# Reading the interface of a minibinder for a MIP18 family-like protein

The binder covers a mixed surface of loops and helices, where acidic side chains lie among methionines, prolines and aromatic rings. This surface belongs to the target, a MIP18 family-like domain-containing protein from Betaproteobacteria. Every structure and binding effect described here is computed rather than measured.

Target sequence: MTKEAAAASDRSALDEEQVRDVLRQVIDPEVGRDIVSLGLVYRVEVAPGSLVIEMTMTSPACPMGDMIVDDVHAALARVLPDTIGPDIRLVWEPPWNPSMMDEATKQHFGWTPE

Starting minibinder, 64 residues: SRAYEERLVNKVAEPFPEHRDVIKKIIEENGEEAVREVIKYLIKNGEKEKVEDFFDPYLLKLLQ

Co-folded model of the target and the binder:
């Protein structure tokens, strides 16, 4: 993306990458890493006037789930116009596993596949 | 923020009421690593079984 093309972007419309960048501000407090690096954000669907996010938790019993969802809403509210209410969907398929973390996060935890 | 920290303290300390003051201190003194430090403290202080019931098993494995 050139500088000129980026400057011409509609300020009321974020693209998928920009949404993911906002979501990197949201930390899973159990793990201490952002939800994007953990691989918890499965799908970001941007359309005129709408935003759908499908995301998961490290397990269905995650005690921090409501805090994380609240943080997602708060982070998005800081960058979305008041007219867009994001649709945050908790999904459980596929079940999350540590292989979904990005490479830096895997290295941080010393995780290796078995 | 203080509101976020209070909410986190309340969620983490609920199963461990006798450890609340220490849990609060750990959360106030640590940033993103706060809950991992709480888990380490709780395991060291005889709460391993309740920790394993309350926290995500993948997280506990990552902390090893």
């Amino acid at each position: 993306m050139t500088k000129e093309a980026a400057a011409a972007s509609d300020r009321s419309a974020l693209d998928e990458e920009q949404v993911r960048d906002v979501l990197r501000q949201v930390i899973d407090p159990e793990v201490g890493r952002d939800i994007v690096s953990l691989g918890l954000v499965y799908r970001v669907e941007v359309a005129p006037g709408s935003l759908v996010i499908e995301m998961t938790m490290t397990s269905p019993a995650c005690p921090m789930g409501d805090m994380i969802v609240d943080d997602v809403h708060a982070a998005l509210a800081r960058v979305l116009p008041d007219t867009i209410g994001p649709d945050i969907r908790l999904v459980w398929e596929p079940p999350w596993n540590p292989s979904m973390m990005d490479e830096a996060t895997k290295q941080h935890f010393g995780w290796t596949p078995e | 923020s203080r509101a976020y920290e209070e909410r986190l303290v309340n969620k983490v300390a609920e199963p461990f009421p006798e450890h609340r003051d220490v849990i609060k201190k750990i959360i106030e003194e640590n940033g993103e690593e706060a809950v991992r430090e709480v888990i380490k403290y709780l395991i060291k202080n005889g709460e391993k079984e309740k920790v394993e019931d309350f926290f995500d098993p993948y997280l506990l494995k990552l902390l090893q």

Each step makes one or two swaps in the working design, the best binder so far, and is judged against it. Swapped residues always belong to the binder.

## Step 1: Val35Ile and Tyr58Arg

Val35, in helix 3, touches target Pro29 and Glu30, while Tyr58, in helix 5, rests against target Trp96 and Pro98. What follows from putting isoleucine and arginine in their places?

Prediction: The variant is a better predicted binder and becomes the working design. Ile35 touches only Glu30, and Arg58 hydrogen-bonds to the backbone of target Thr58 and Trp96. Binder Asp56 loses its contacts with target Thr58 but also escapes the like charge of target Glu30. The new backbone bonds may help, though this step cannot separate the swaps.

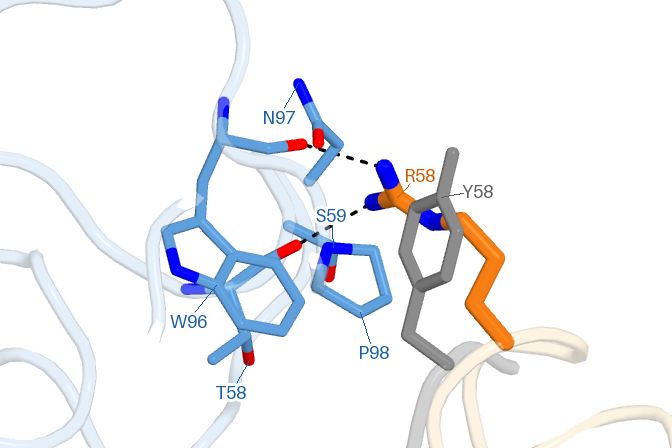
Tyr58Arg near target Thr58, Trp96 and Pro98, with the old side chain gray, the new one orange and target residues blue. Here and below, any dashes link polar atoms that lie close in one sampled model; the description keeps to bonds found in a majority of the models.

## Step 2: Phe55Glu and Leu62Met

Loop residue Phe55 lies against target Glu30, and Leu62, in helix 5, meets target Met101, Phe109 and Trp111. How do glutamate and methionine fare there?

Prediction: The pair underperforms in silico and is dropped. Met62 keeps leucine's partners and adds target Pro98, but Glu55 puts a negative charge beside Glu30, and contacts along binder helix 1 shift. Charge repulsion is a plausible cause, although neither swap is tested alone.

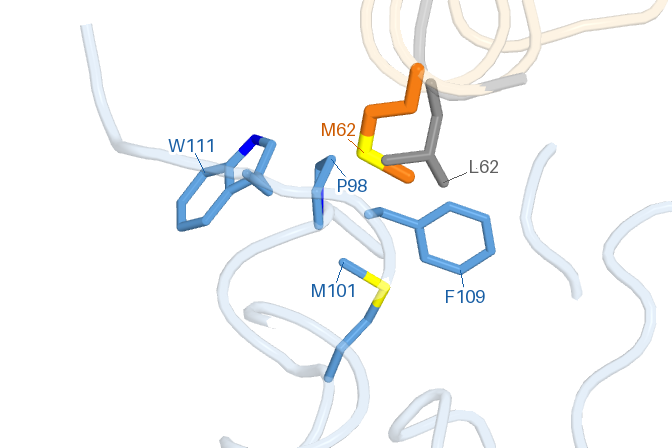
Leu62Met with target Pro98, Met101, Phe109 and Trp111.

## Step 3: Phe55Arg and Leu59Phe

Phe55 and the helix 5 residue Leu59 both contact target Glu30. What if the first becomes positively charged and the second aromatic?

Prediction: Together the swaps are predicted to weaken binding greatly, and neither is kept. No reliable bound arrangement emerges, so contacts cannot explain the result. Offering Glu30 an opposite charge is not enough in this combination.

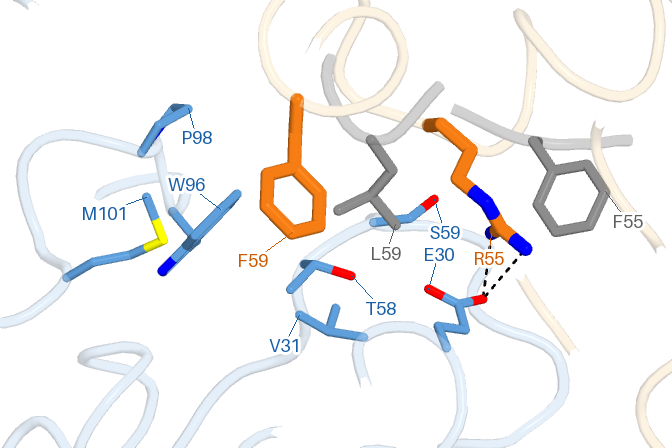
Leu59Phe and Phe55Arg near target Glu30, Val31, Thr58 and Trp96.

## Step 4: Tyr4Gln and Arg58Gly

Tyr4, in helix 1, leans on target Met67, and Arg58 bonds to the backbone of target Thr58 and Trp96. What do glutamine and glycine do in their places?

Prediction: This is a far poorer predicted binder, and it is set aside. Its placement on the target is uncertain. Glycine has no side chain to make arginine's bonds and can loosen a helix, while glutamine offers less nonpolar surface than tyrosine; either could contribute.

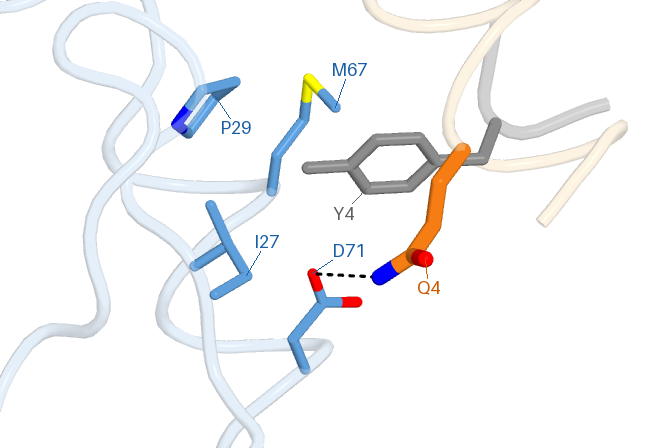
Tyr4Gln with target Ile27, Pro29, Met67 and Asp71.

## Step 5: Arg7Ser

From helix 1, Arg7 forms salt bridges with target Asp66 and Asp70 and lies along Met67. How does a small polar residue compare?

Prediction: Serine is inferior by the score, so arginine stays. Ser7 still touches Met67, but the salt bridges are gone. These acids probably favor a long, positively charged partner.

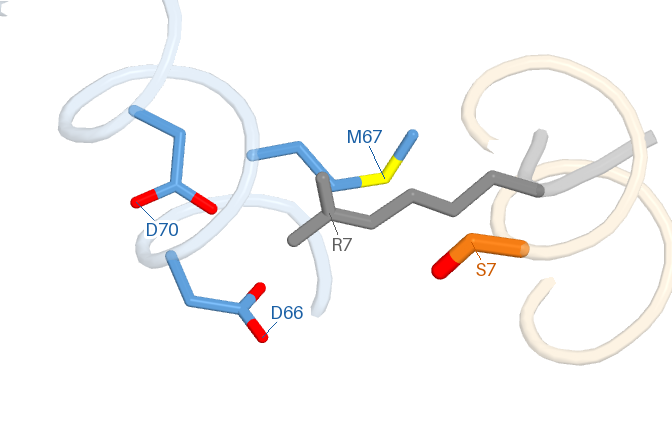
Arg7Ser beside target Asp66, Met67 and Asp70.

## Step 6: Arg58Tyr

Arg58 donates hydrogen bonds to the backbone of target Thr58 and Trp96. What happens when tyrosine returns while binder Ile35 remains?

Prediction: The reversal is predicted to be harmful and is not adopted. Tyr58 again rests on target Trp96 and Pro98, without the backbone bonds. This isolates a benefit from the arginine of step 1, probably because its guanidinium group suits exposed backbone carbonyls.

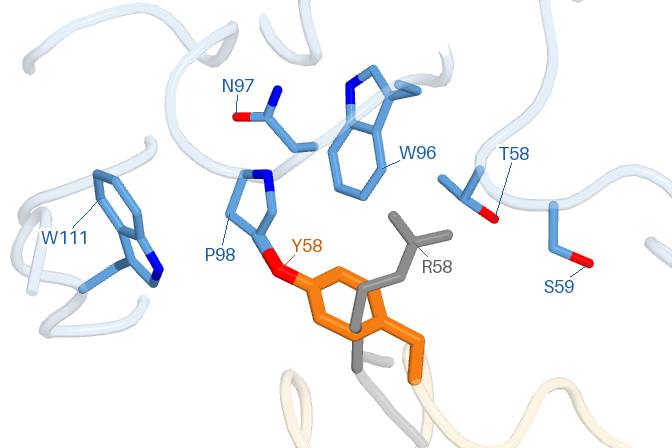
Arg58Tyr near target Thr58, Trp96 and Pro98.

## Step 7: Leu59Ile

Leu59 touches target Glu30. Does it matter if the side chain keeps its size but branches closer to the backbone?

Prediction: Isoleucine outperforms leucine in silico and joins the working design. It keeps Glu30 and also reaches target Val31, Thr58 and Trp96, while binder Arg58 now nestles against Trp96. With size and chemistry so similar, a better fit of shape is the likely reason.

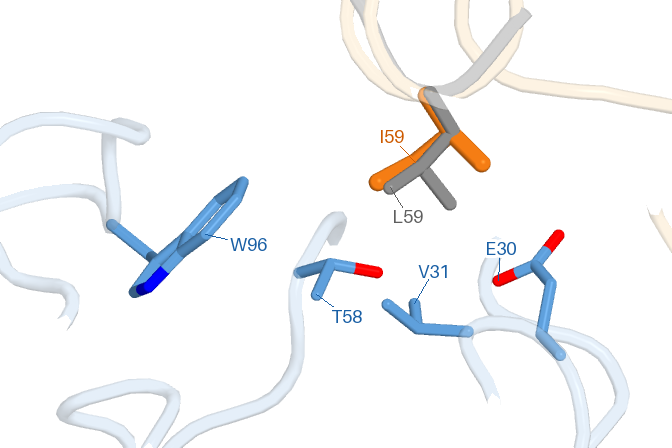
Leu59Ile among target Glu30, Val31, Thr58 and Trp96.

## Step 8: Leu8Phe

Leu8, in helix 1, sits against target Pro29, Met64 and Met67. How does this nonpolar patch receive a larger, aromatic side chain?

Prediction: The swap is predicted to be very harmful, and leucine is retained. The complex cannot be modelled with confidence, so there are no new contacts to read. A rigid ring may fit badly in the space that leucine fills.

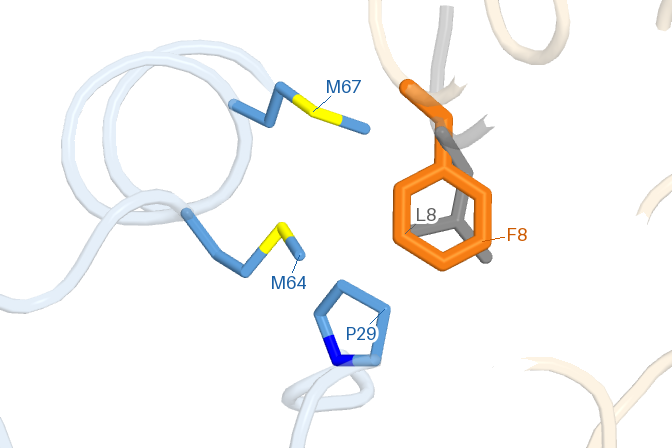
Leu8Phe with target Pro29, Met64 and Met67.

## Step 9: Arg7Lys and Arg58Leu

Arg7 pairs with target Asp66 and Asp70 and touches Met67. Arg58 lies against target Trp96 and bonds to its backbone and that of Thr58. What comes of lysine at the first site and leucine at the second?

Prediction: The variant is far inferior by the score and is discarded. Lys7 keeps Met67 but forms no salt bridge despite its charge, and Leu58 touches only target Pro98. Losing polar contacts at both sites probably explains the drop, though each swap's share is unknown.

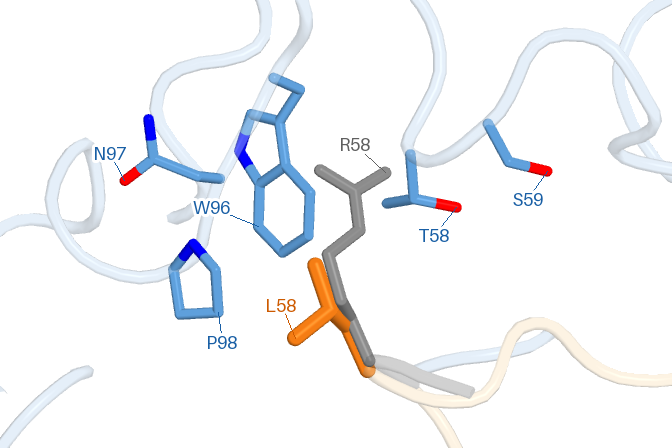
Arg58Leu near target Thr58, Trp96 and Pro98.

## Step 10: Arg7Tyr

Arg7 combines charge pairing at target Asp66 and Asp70 with contact at Met67. What is the effect of an aromatic replacement?

Prediction: Tyrosine is predicted to weaken binding sharply and is not carried forward. No dependable pose is found. Serine also removed the charge, at less cost, so the ring's bulk may be an added problem.

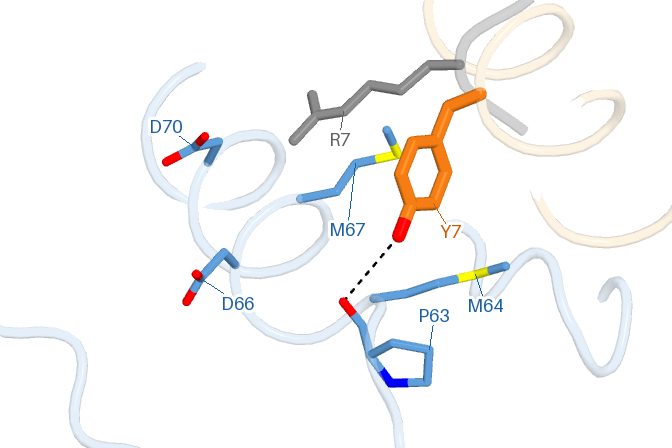
Arg7Tyr near target Asp66, Met67 and Asp70.

## Step 11: Ile59Met

Ile59 contacts target Glu30, Val31, Thr58 and Trp96. How does unbranched methionine compare?

Prediction: It gives a poorer predicted binder, so Ile59 stays. Met59 touches the same residues, while binder Glu32 loses contact with target Gly32. The contacts explain little, but compact isoleucine may fit more snugly and give up less freedom on binding.

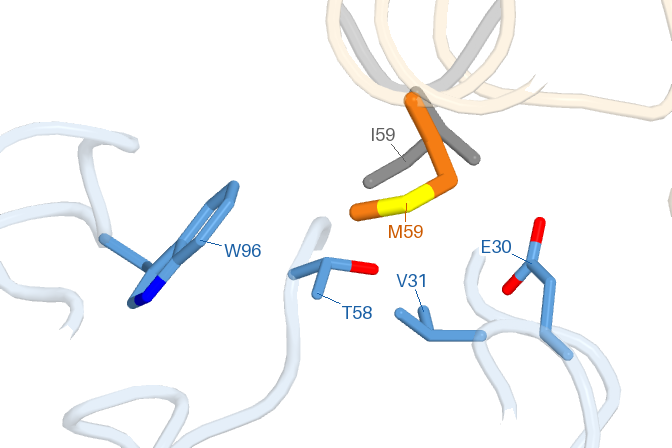
Ile59Met among target Glu30, Val31, Thr58 and Trp96.

## Step 12: Asp56Leu

Asp56, in the loop before helix 5, touches target Ser59. What if this acid becomes nonpolar?

Prediction: The variant underperforms badly in silico and is dropped. It has no trustworthy placement on the target, and the modest original contact does not account for so large an effect. Aspartate often caps the start of a helix, so it may support the binder's own shape here.

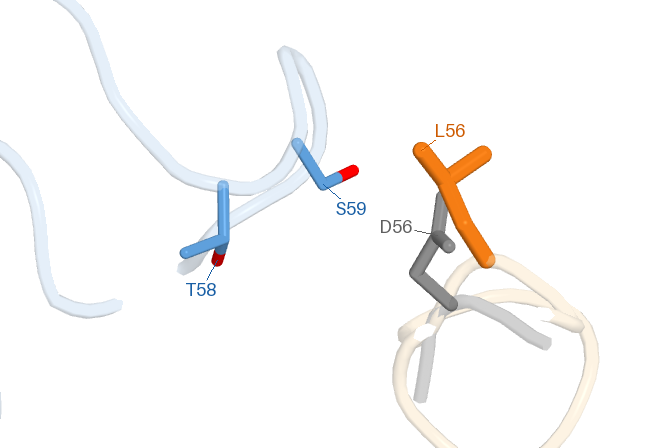
Asp56Leu beside target Thr58 and Ser59.

## Step 13: Arg58Gly and Leu62Val

Arg58 engages target Thr58 and Trp96, while Leu62 covers target Met101, Phe109 and Trp111. What follows when both helix 5 residues shrink?

Prediction: The pair is predicted to be highly harmful, leaving the working design unchanged. Gly58 only grazes target Pro98, and Val62 loses Met101. Binder Asp56 also leaves target Ser59, although binder Val12 gains target Met64. Helix 5 probably loses much of its grip, with neither swap singled out.

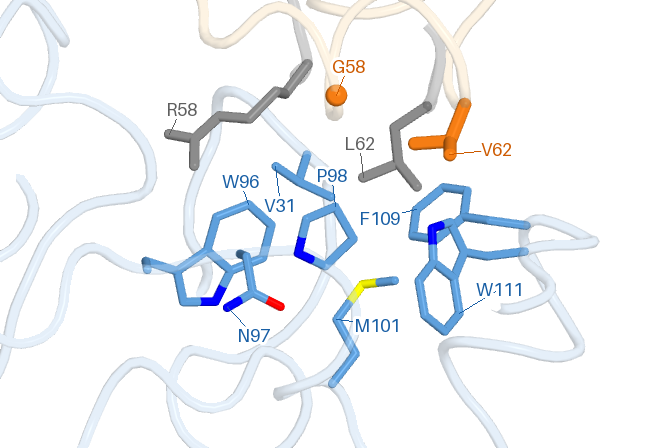
Leu62Val and Arg58Gly with target Trp96, Pro98, Met101, Phe109 and Trp111.

## Step 14: Leu8Tyr

Leu8 lies among target Pro29, Met64 and Met67. How does a ring bearing a hydroxyl group fare?

Prediction: Tyrosine makes a much poorer predicted binder and is rejected. It keeps Pro29 and Met67 and hydrogen-bonds to the Pro29 backbone, but loses Met64. Binder Arg7, Glu32 and Asp56 also part from target Asp66, Gly32 and Ser59, respectively. Taken with step 8, this suggests that a ring here unseats the binder, at a cost the new hydrogen bond cannot repay.

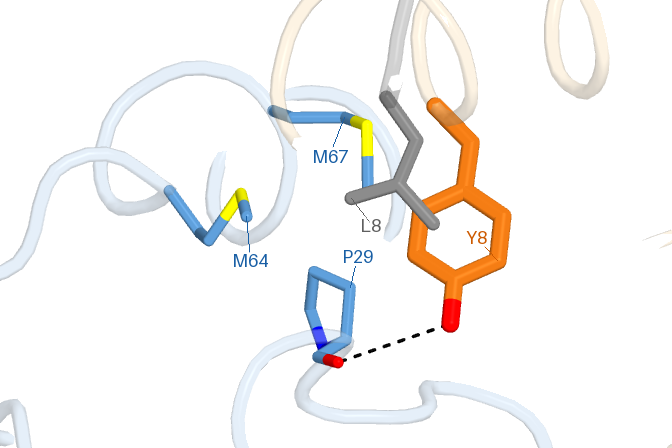
Leu8Tyr with target Pro29, Met64 and Met67.

## Step 15: Lys11Glu

Lys11, in helix 1, forms a salt bridge with target Asp66, bonds to the Pro63 backbone and touches Met64 and Met67. What does reversing its charge do?

Prediction: The swap is predicted to weaken binding, so lysine remains. Glu11 merely brushes Pro63 and Met67. The likely reason is that glutamate can neither pair with an acid nor donate a hydrogen bond to a backbone carbonyl.

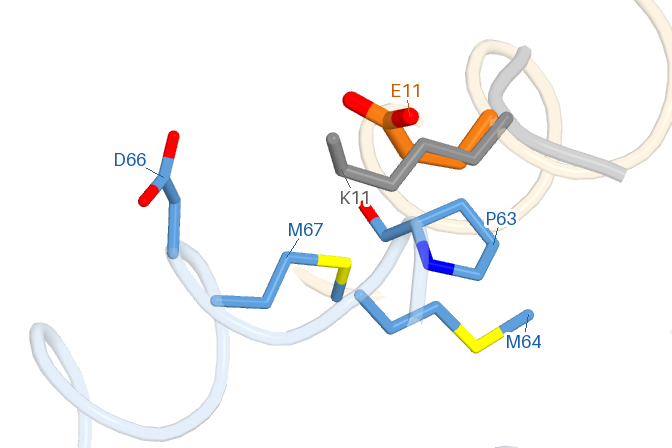
Lys11Glu near target Pro63, Met64, Asp66 and Met67.

## Step 16: Glu32Val

Binder Glu32, in a loop, lies against target Gly32. How does a short nonpolar side chain compare?

Prediction: Valine is superior by the score and enters the working design. It touches the same glycine, so the contacts do not reveal why. An uncharged side chain may be easier to shield from water against this loop.

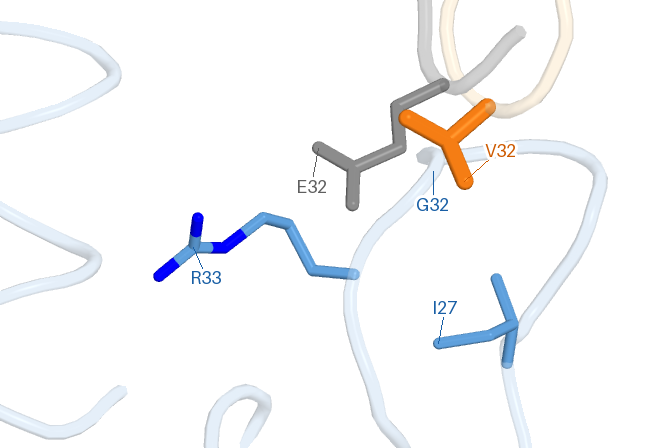
Glu32Val beside target Ile27, Gly32 and Arg33.

## Step 17: Lys11Tyr and Arg58Phe

Lys11 engages target Pro63, Met64, Asp66 and Met67. Arg58 bonds to the backbone of target Thr58 and Trp96 and rests on Trp96 and Pro98. What if both become aromatic?

Prediction: The variant underperforms by a wide margin in silico and is not kept. Tyr11 retains the methionines, and Phe58 touches target Trp96, Pro98 and Met101, but the polar bonds at both positions vanish. Binder Arg7 also loses target Asp66, and binder Ile59 loses target Thr58 and Trp96. For the pair as a whole, nonpolar contact seems a poor substitute for those bonds.

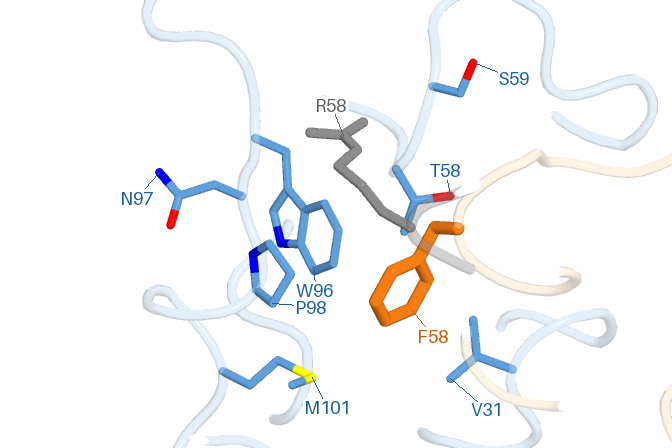
Arg58Phe near target Thr58, Trp96, Pro98 and Met101.

## What this target wants from a binder

The best design overall carries Glu32Val, Val35Ile, Tyr58Arg and Leu59Ile. It is a far better predicted binder than the start, and its interface is modelled with confidence.

Final sequence: SRAYEERLVNKVAEPFPEHRDVIKKIIEENGVEAIREVIKYLIKNGEKEKVEDFFDPRILKLLQ

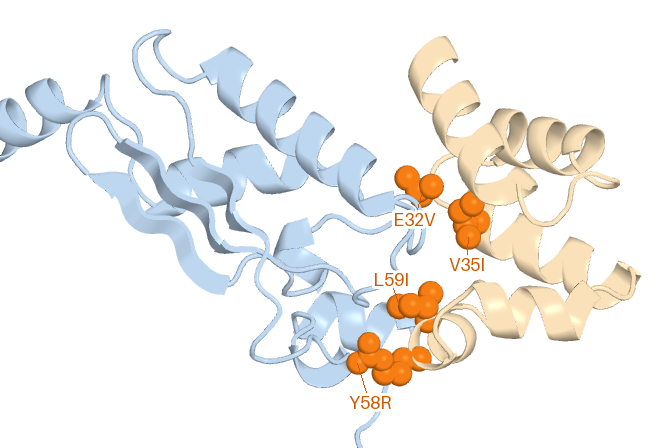
The whole final complex, with the target pale blue, the binder pale orange and side chains that differ from the start as orange spheres.

On binder helix 1, the predictions favor long, positive side chains: Arg7 for target Asp66 and Asp70, and Lys11 for target Asp66 and the Pro63 backbone. Beside them, Leu8 suits the target's Pro29, Met64 and Met67 patch, with binder Tyr4 also covering Met67.

On helix 5, they favor Arg58 as a hydrogen-bond donor to the target backbone and isoleucine over leucine or methionine at position 59. Nonpolar Leu62 covers target Met101, Phe109 and Trp111. In the binder's loops, valine is preferred to glutamate at 32, and aspartate to leucine at 56. Support for binder Tyr4, Ile35, Phe55 and Leu62 is less direct, since those positions change only in paired swaps.

The predictions argue against aromatic rings at binder positions 7 and 8, an acid at 11 and possibly at 55, and trading the salt bridges or backbone hydrogen bonds of positions 7, 11 and 58 for nonpolar contact alone.